# Editing a nanobody against a bacterial HPt domain-containing protein

The starting design was a 117-residue nanobody modelled against a mostly helical face of an HPt domain-containing protein from a Gammaproteobacteria bacterium. Every structure and binding outcome described here was computed rather than measured.

Target sequence: MGDQSESVAAQMAALREKYAKKLRGRVEEIQSHWETLQADWQPNLVEELHREAHTIAGTGLTFGFKQLGETARQLEHAIQPLSQSEQPPNEAQSQQIVTLISELQQAVEQSDE

Starting nanobody: QVQLQESGGGLVQPGGSLRLSCAASGFTFSTYSLRWYRQAPGEEREFVAFIISSGDYTNYADSVKGRFTISRDNGKNTLYLQMNSLKPEDTAVYFCVAARRGERASWGQGTQVTVSS

Modelled complex:
């Protein structure tokens, strides 16, 4: 009879793969949310975007996607001043967020390999 | 351009169900991600649900998880929101939103949902 502990590695690989599929959707959700805010700035909805970034930052590190988690942390910090303001972002703030979202997308694509 | 028309709203009793539709035209529907938002009188607009362009990822506000289901039919260019176990606090105008990278998001005109005995 084979030892049940040998299937743990296969179970962990399956969990990481399932997590990675959800990450693609979460990053696309962030991109979509950012596009929605740019079209019709709603200060209360900025906090939702902040929470989305926070979630990826925490879960990315937990599941061993270090670069993804660190980039999401940077995004979280870039969003934070906007969640504390009634004003839409200036050009520099917007470009920083666009760049960080692009880096998140790249990090997710690399994790698929 | 992108045109979105919600329908299916109405008056329903607490505990009841409604199915909202959002018909889309003027764009390649299958390449857009879609959202539902809602807004009660005197309140700020609230996120309800999100579905990715492929349909294989969804997300919900905590207040509606387990009760609402977002779906899409790319063959009919239609977004849906199935709302079950409706509560008075679900009373709002519901808006669909279509978004794609590099484009301004487009909003529908909204459909009224009223949950009242």

Numbering runs sequentially along each chain, without an antibody scheme.

At the centre, binder CDR1 residues S33 and R35 hydrogen-bonded to target S32. In CDR2, F50, I52, Y57 and N59 covered the target helix from K22 to E29. In CDR3, A99 and A105 rested on target S32 and T36, and R101 hydrogen-bonded to target Q105. Framework residues Y37, F47 and W107 lay against target T36, L45 and E48, while binder E44 and R45 hydrogen-bonded to target N44. R45 also formed a salt bridge with target D40.

## Trial 1: R35K, F50A, I52F

Together, R35K, F50A and I52F were predicted to be strongly deleterious. Binder R35 had hydrogen-bonded to target S32 and the E29 backbone, while F50 and I52 lay against target E29 and E28. The variant could not be placed reliably, and the loss could not be assigned to any single edit.

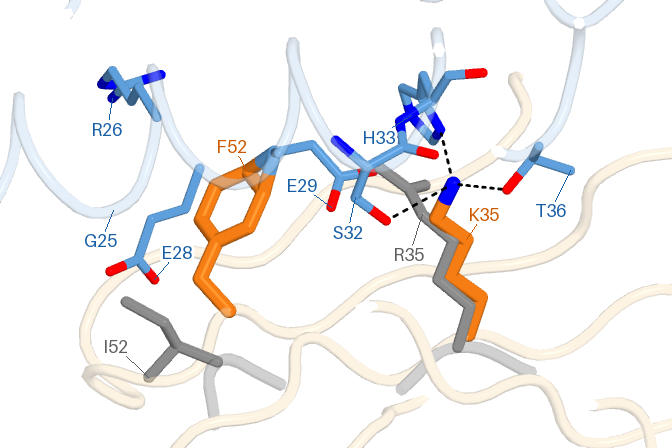
Binder edits R35K and I52F near target E28, E29, S32 and H33, with old side chains gray, new ones orange and target residues blue. Each close-up shows one of several predicted models, with close polar atoms joined by dashes; the discussion ignores those that don't recur across predictions.

## Trial 2: S33T, F50M, A99G

The combination of S33T, F50M and A99G greatly underperformed the starting design in silico. Binder S33 and A99 had both contacted target S32, and F50 had covered target E29. No dependable binding mode emerged. Losing an aromatic ring and the alanine methyl may have loosened the central packing.

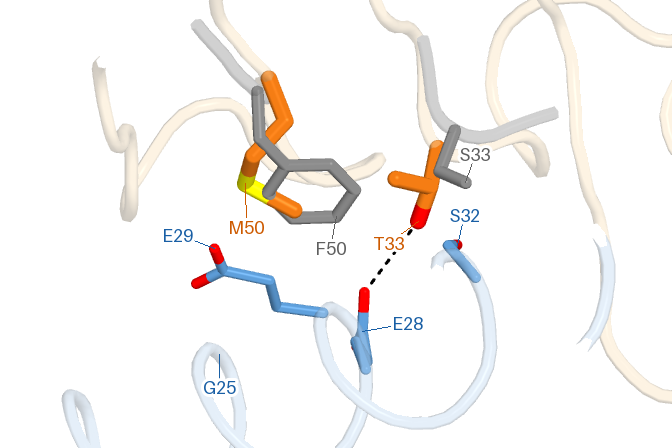
Binder edits F50M and S33T near target G25, E28, E29 and S32.

## Trial 3: E103D

E103D was predicted to be neutral and was not kept. This CDR3 position only grazed target E35 with either acidic side chain, so shortening it probably had little to disturb.

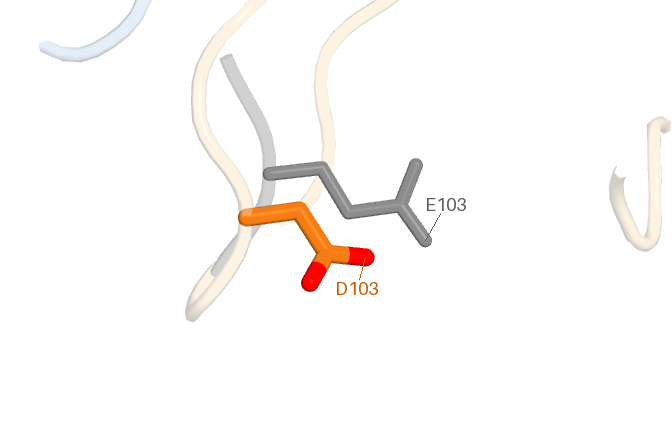
Binder edit E103D, with no target residue close enough to draw.

## Trial 4: R35L, F50H, A105F

With R35L, F50H and A105F, predicted affinity was much lower. The original residues had contacted target E29, S32, H33 and T36, whereas the variant had no convincing placement. Leucine cannot supply arginine's side-chain hydrogen bonds, histidine is more polar than phenylalanine, and a ring at binder position 105 might crowd the helix. Any of these could have contributed.

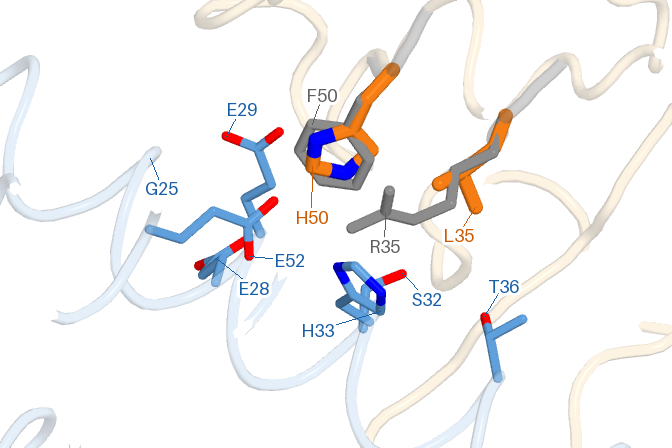
Binder edits R35L and F50H, overlaid on the earlier pose, near target E29, S32, H33 and T36.

## Trial 5: R35Q, Y57H

The pair R35Q and Y57H was predicted to be severely damaging. Binder R35 had engaged target E29, S32 and H33. Binder Y57 had lain across target K22, G25 and R26 and hydrogen-bonded to E29. Shorter side chains may have weakened both patches, but the new complex was too uncertain to show this.

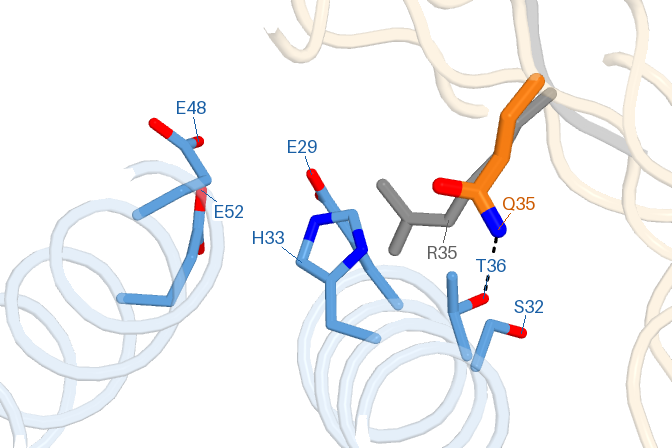
Binder edit R35Q near target E29, S32, H33 and T36.

## Trial 6: R101K, E103S

The variant carrying R101K and E103S outperformed the starting design in silico and became the best design so far. Binder K101 retained the hydrogen bond to target Q105 and added packing against target Q31. Binder S103 made no lasting contact, where glutamate had brushed target E35. Either the added packing or the removal of a negative charge near an acidic surface could explain the gain. Both edits were carried forward.

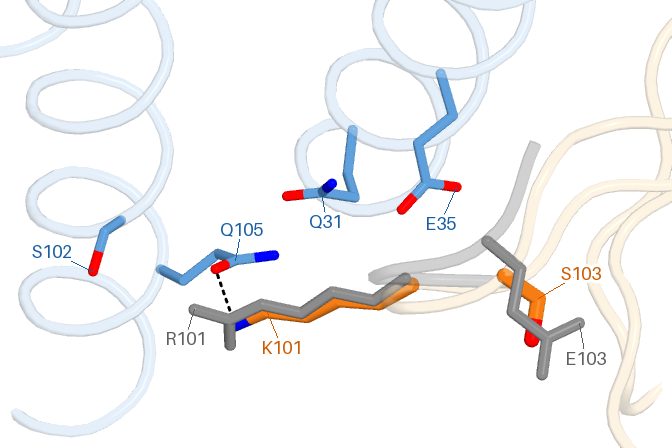
Binder edits R101K and E103S near target Q31, E35, S102 and Q105.

## Trial 7: F50K

F50K alone was predicted to be strongly deleterious relative to the best design so far. The binder's phenyl ring had rested on target E29 and S32, and with lysine the nanobody found no reliable position. Despite the nearby target glutamates, a flat nonpolar surface apparently mattered more here than a complementary charge.

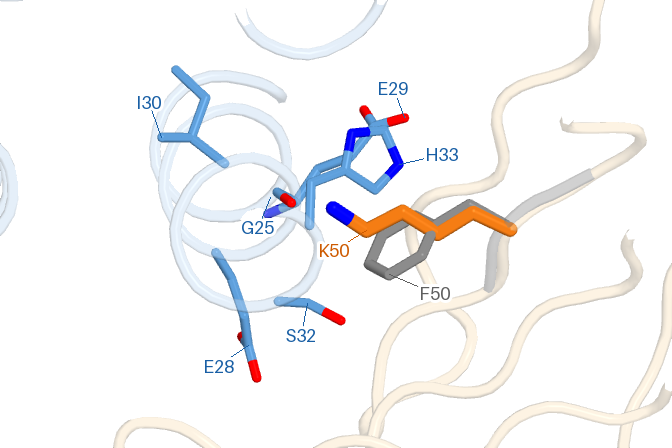
Binder edit F50K, overlaid on the earlier pose, near target E28, E29, S32 and H33.

## Trial 8: R35L, I52T, D56W

R35L, I52T and D56W together gave a far lower predicted affinity. Binder R35 had hydrogen-bonded to target E29 and S32, I52 had touched target E28, and D56 had no consistent partner. The new contacts could not be determined. Removing the polar group at binder position 35 was a plausible cause, although it was not isolated.

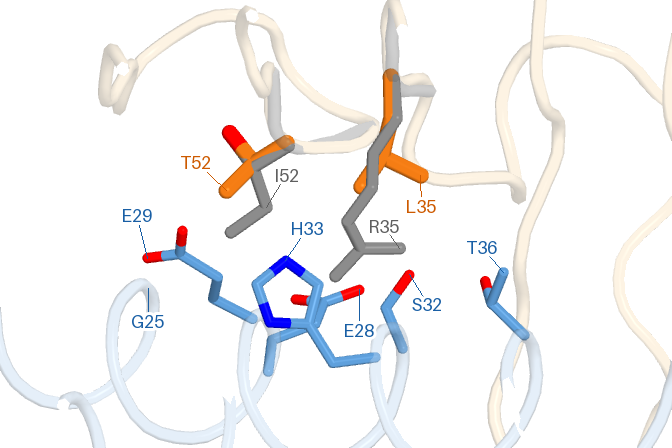
Binder edits R35L and I52T, overlaid on the earlier pose, near target E28, E29, S32 and H33.

## Trial 9: I52T, N59H, R100K

The set I52T, N59H and R100K was predicted to be beneficial, and all three edits entered the best design so far. Binder T52 touched target G25 as well as E28. H59 preserved asparagine's hydrogen bond and packing with target E29, and K100, like arginine, only skimmed target E35.

Target E28 also gained packing from binder S33 and F50 and a hydrogen bond from the backbone of binder S53. The smaller threonine may have let CDR2 settle closer to the helix, though no edit could be credited individually.

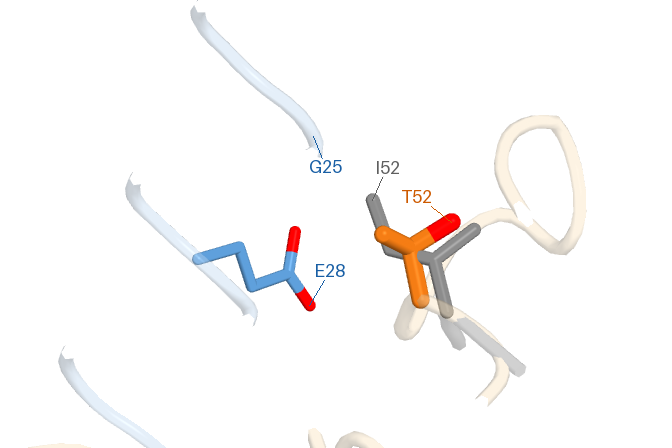
Binder edit I52T near target G25 and E28.

## Trial 10: F50R, A105R

Combining F50R with A105R was predicted to be highly damaging. Binder F50 had spanned target E28, E29 and S32, and A105 now lay against target E35. The variant yielded no trustworthy arrangement. One or both arginines may have been too long for these close contacts, despite the acidic surroundings.

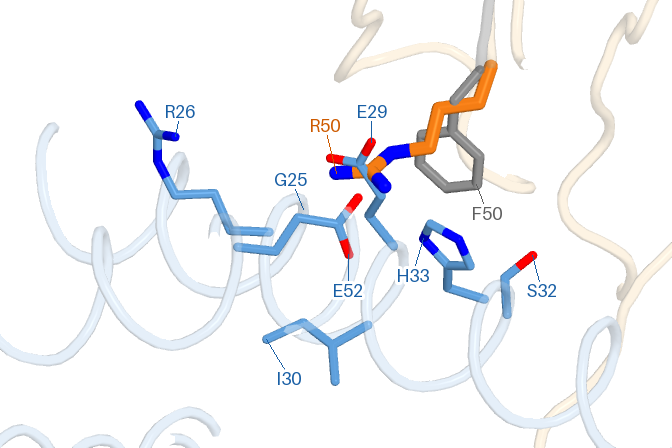
Binder edit F50R, overlaid on the earlier pose, near target E29, S32, H33 and E52.

## Trial 11: S103T

S103T left predicted affinity about the same, and serine was retained. Both side chains made only glancing contact with target E35, so the extra methyl group seemed to find nothing useful to rest against.

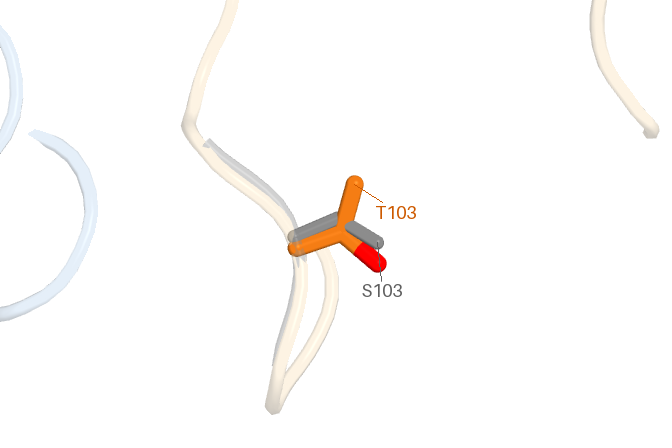
Binder edit S103T, with no target residue near enough to appear.

## Trial 12: R35K

On its own, R35K was predicted to be advantageous and joined the best design so far. Arginine had hydrogen-bonded to the backbones of target E29 and S32 and to the S32 side chain. Lysine gave up the E29 bond, kept those to S32, and added bonds to target H33 and T36. Binder F47 gained packing against target H33, while binder Y57 lost its hydrogen bond to target E29.

Lysine's compact amino group appeared to suit this polar cluster. The same edit had been part of trial 1, so that loss probably reflected the accompanying edits or the earlier background.

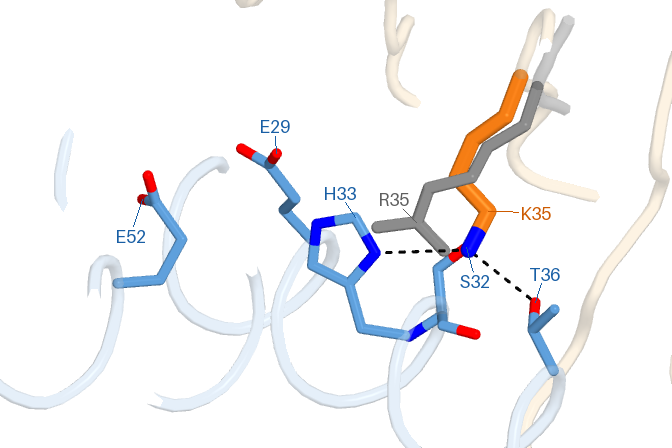
Binder edit R35K near target E29, S32, H33 and T36.

## Trial 13: G102Y

G102Y was predicted to be tolerated, with no clear gain, and was not adopted. Glycine had only brushed target E35, whereas binder Y102 hydrogen-bonded to it through the binder backbone. The contacts did not explain why the added bond brought no benefit.

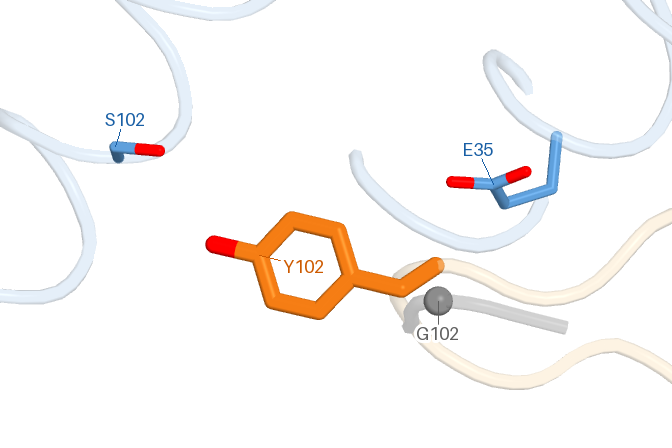
Binder edit G102Y near target E35 and S102.

## Trial 14: F50Y

F50Y underperformed the best design so far by a wide margin in silico. Phenylalanine had covered target E28, E29 and S32, but tyrosine held no stable contact with the target. The two differ only by a hydroxyl, which suggested that the site lacked room or a suitable partner for that group.

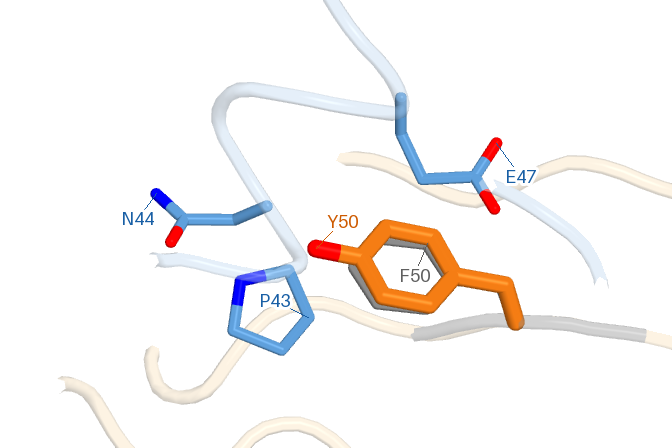
Binder edit F50Y, with the old binder overlaid on the new pose, near target P43, N44 and E47.

## Trial 15: S103R

S103R was predicted to be neutral, so serine stayed. Arginine could in principle pair with target E35, but like serine it made only marginal contact. This position probably lay too far toward the rim for a positive charge to help.

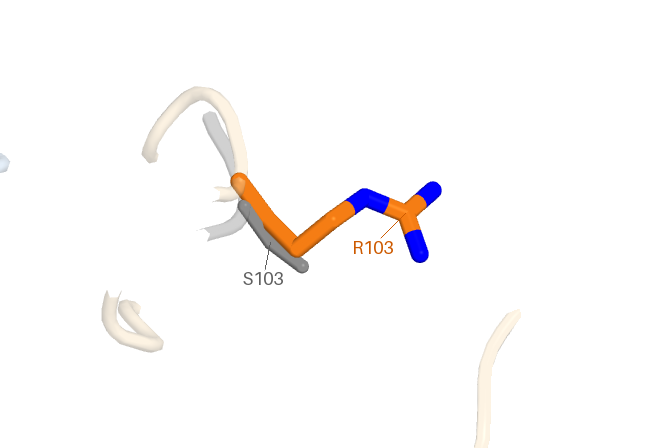
Binder edit S103R, with no target residue within drawing distance.

## Trial 16: F50W

With F50W, predicted affinity was much lower, and the edit was dropped. Phenylalanine's packing against target E28, E29 and S32 gave way to an uncertain placement of the nanobody. The larger indole probably did not fit, suggesting that aromatic character alone was insufficient.

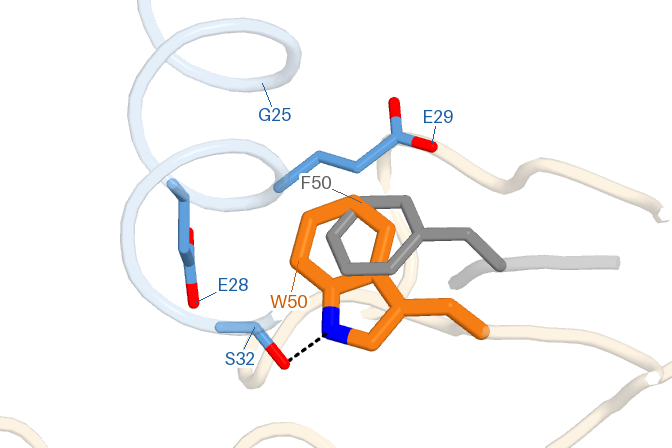
Binder edit F50W near target G25, E28, E29 and S32.

## The final design

The best design overall came from trial 12 and carried R35K, I52T, N59H, R100K, R101K and E103S. It far outperformed the starting design in silico, and its interface was predicted with confidence.

Final nanobody: QVQLQESGGGLVQPGGSLRLSCAASGFTFSTYSLKWYRQAPGEEREFVAFITSSGDYTHYADSVKGRFTISRDNGKNTLYLQMNSLKPEDTAVYFCVAAKKGSRASWGQGTQVTVSS

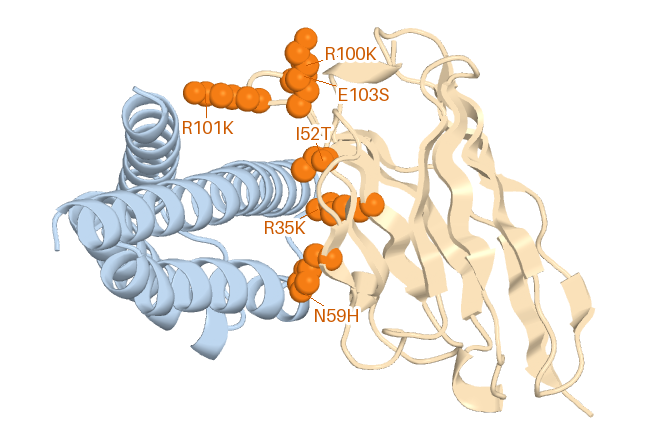
The final complex, with the target pale blue, the binder pale orange and side chains that differ from the start as orange spheres.

## What this target wants from a binder

The predictions favored phenylalanine at binder position 50, lying across target E28, E29 and S32. At binder position 35 they favored a hydrogen-bond donor, with lysine preferred over arginine and reaching target S32, H33 and T36. These preferences had the clearest support because single edits isolated them.

Around that centre, the favored binder placed a small threonine at 52 against target G25 and E28, a hydrogen-bonding histidine at 59 beside target E29, and a lysine at 101 reaching target Q31 and Q105. Each arrived alongside other edits, so its individual value remained uncertain. Binder aromatics Y37, F47, Y57 and W107 supplied the surrounding packing, though none was varied alone. Single edits at binder positions 102 and 103 made little difference.

The predictions argued against making binder position 50 charged, larger or hydroxyl-bearing, and against the combinations that put leucine or glutamine at 35. On this acidic face, they favored close fit and well-placed hydrogen bonds over simply adding positive charge.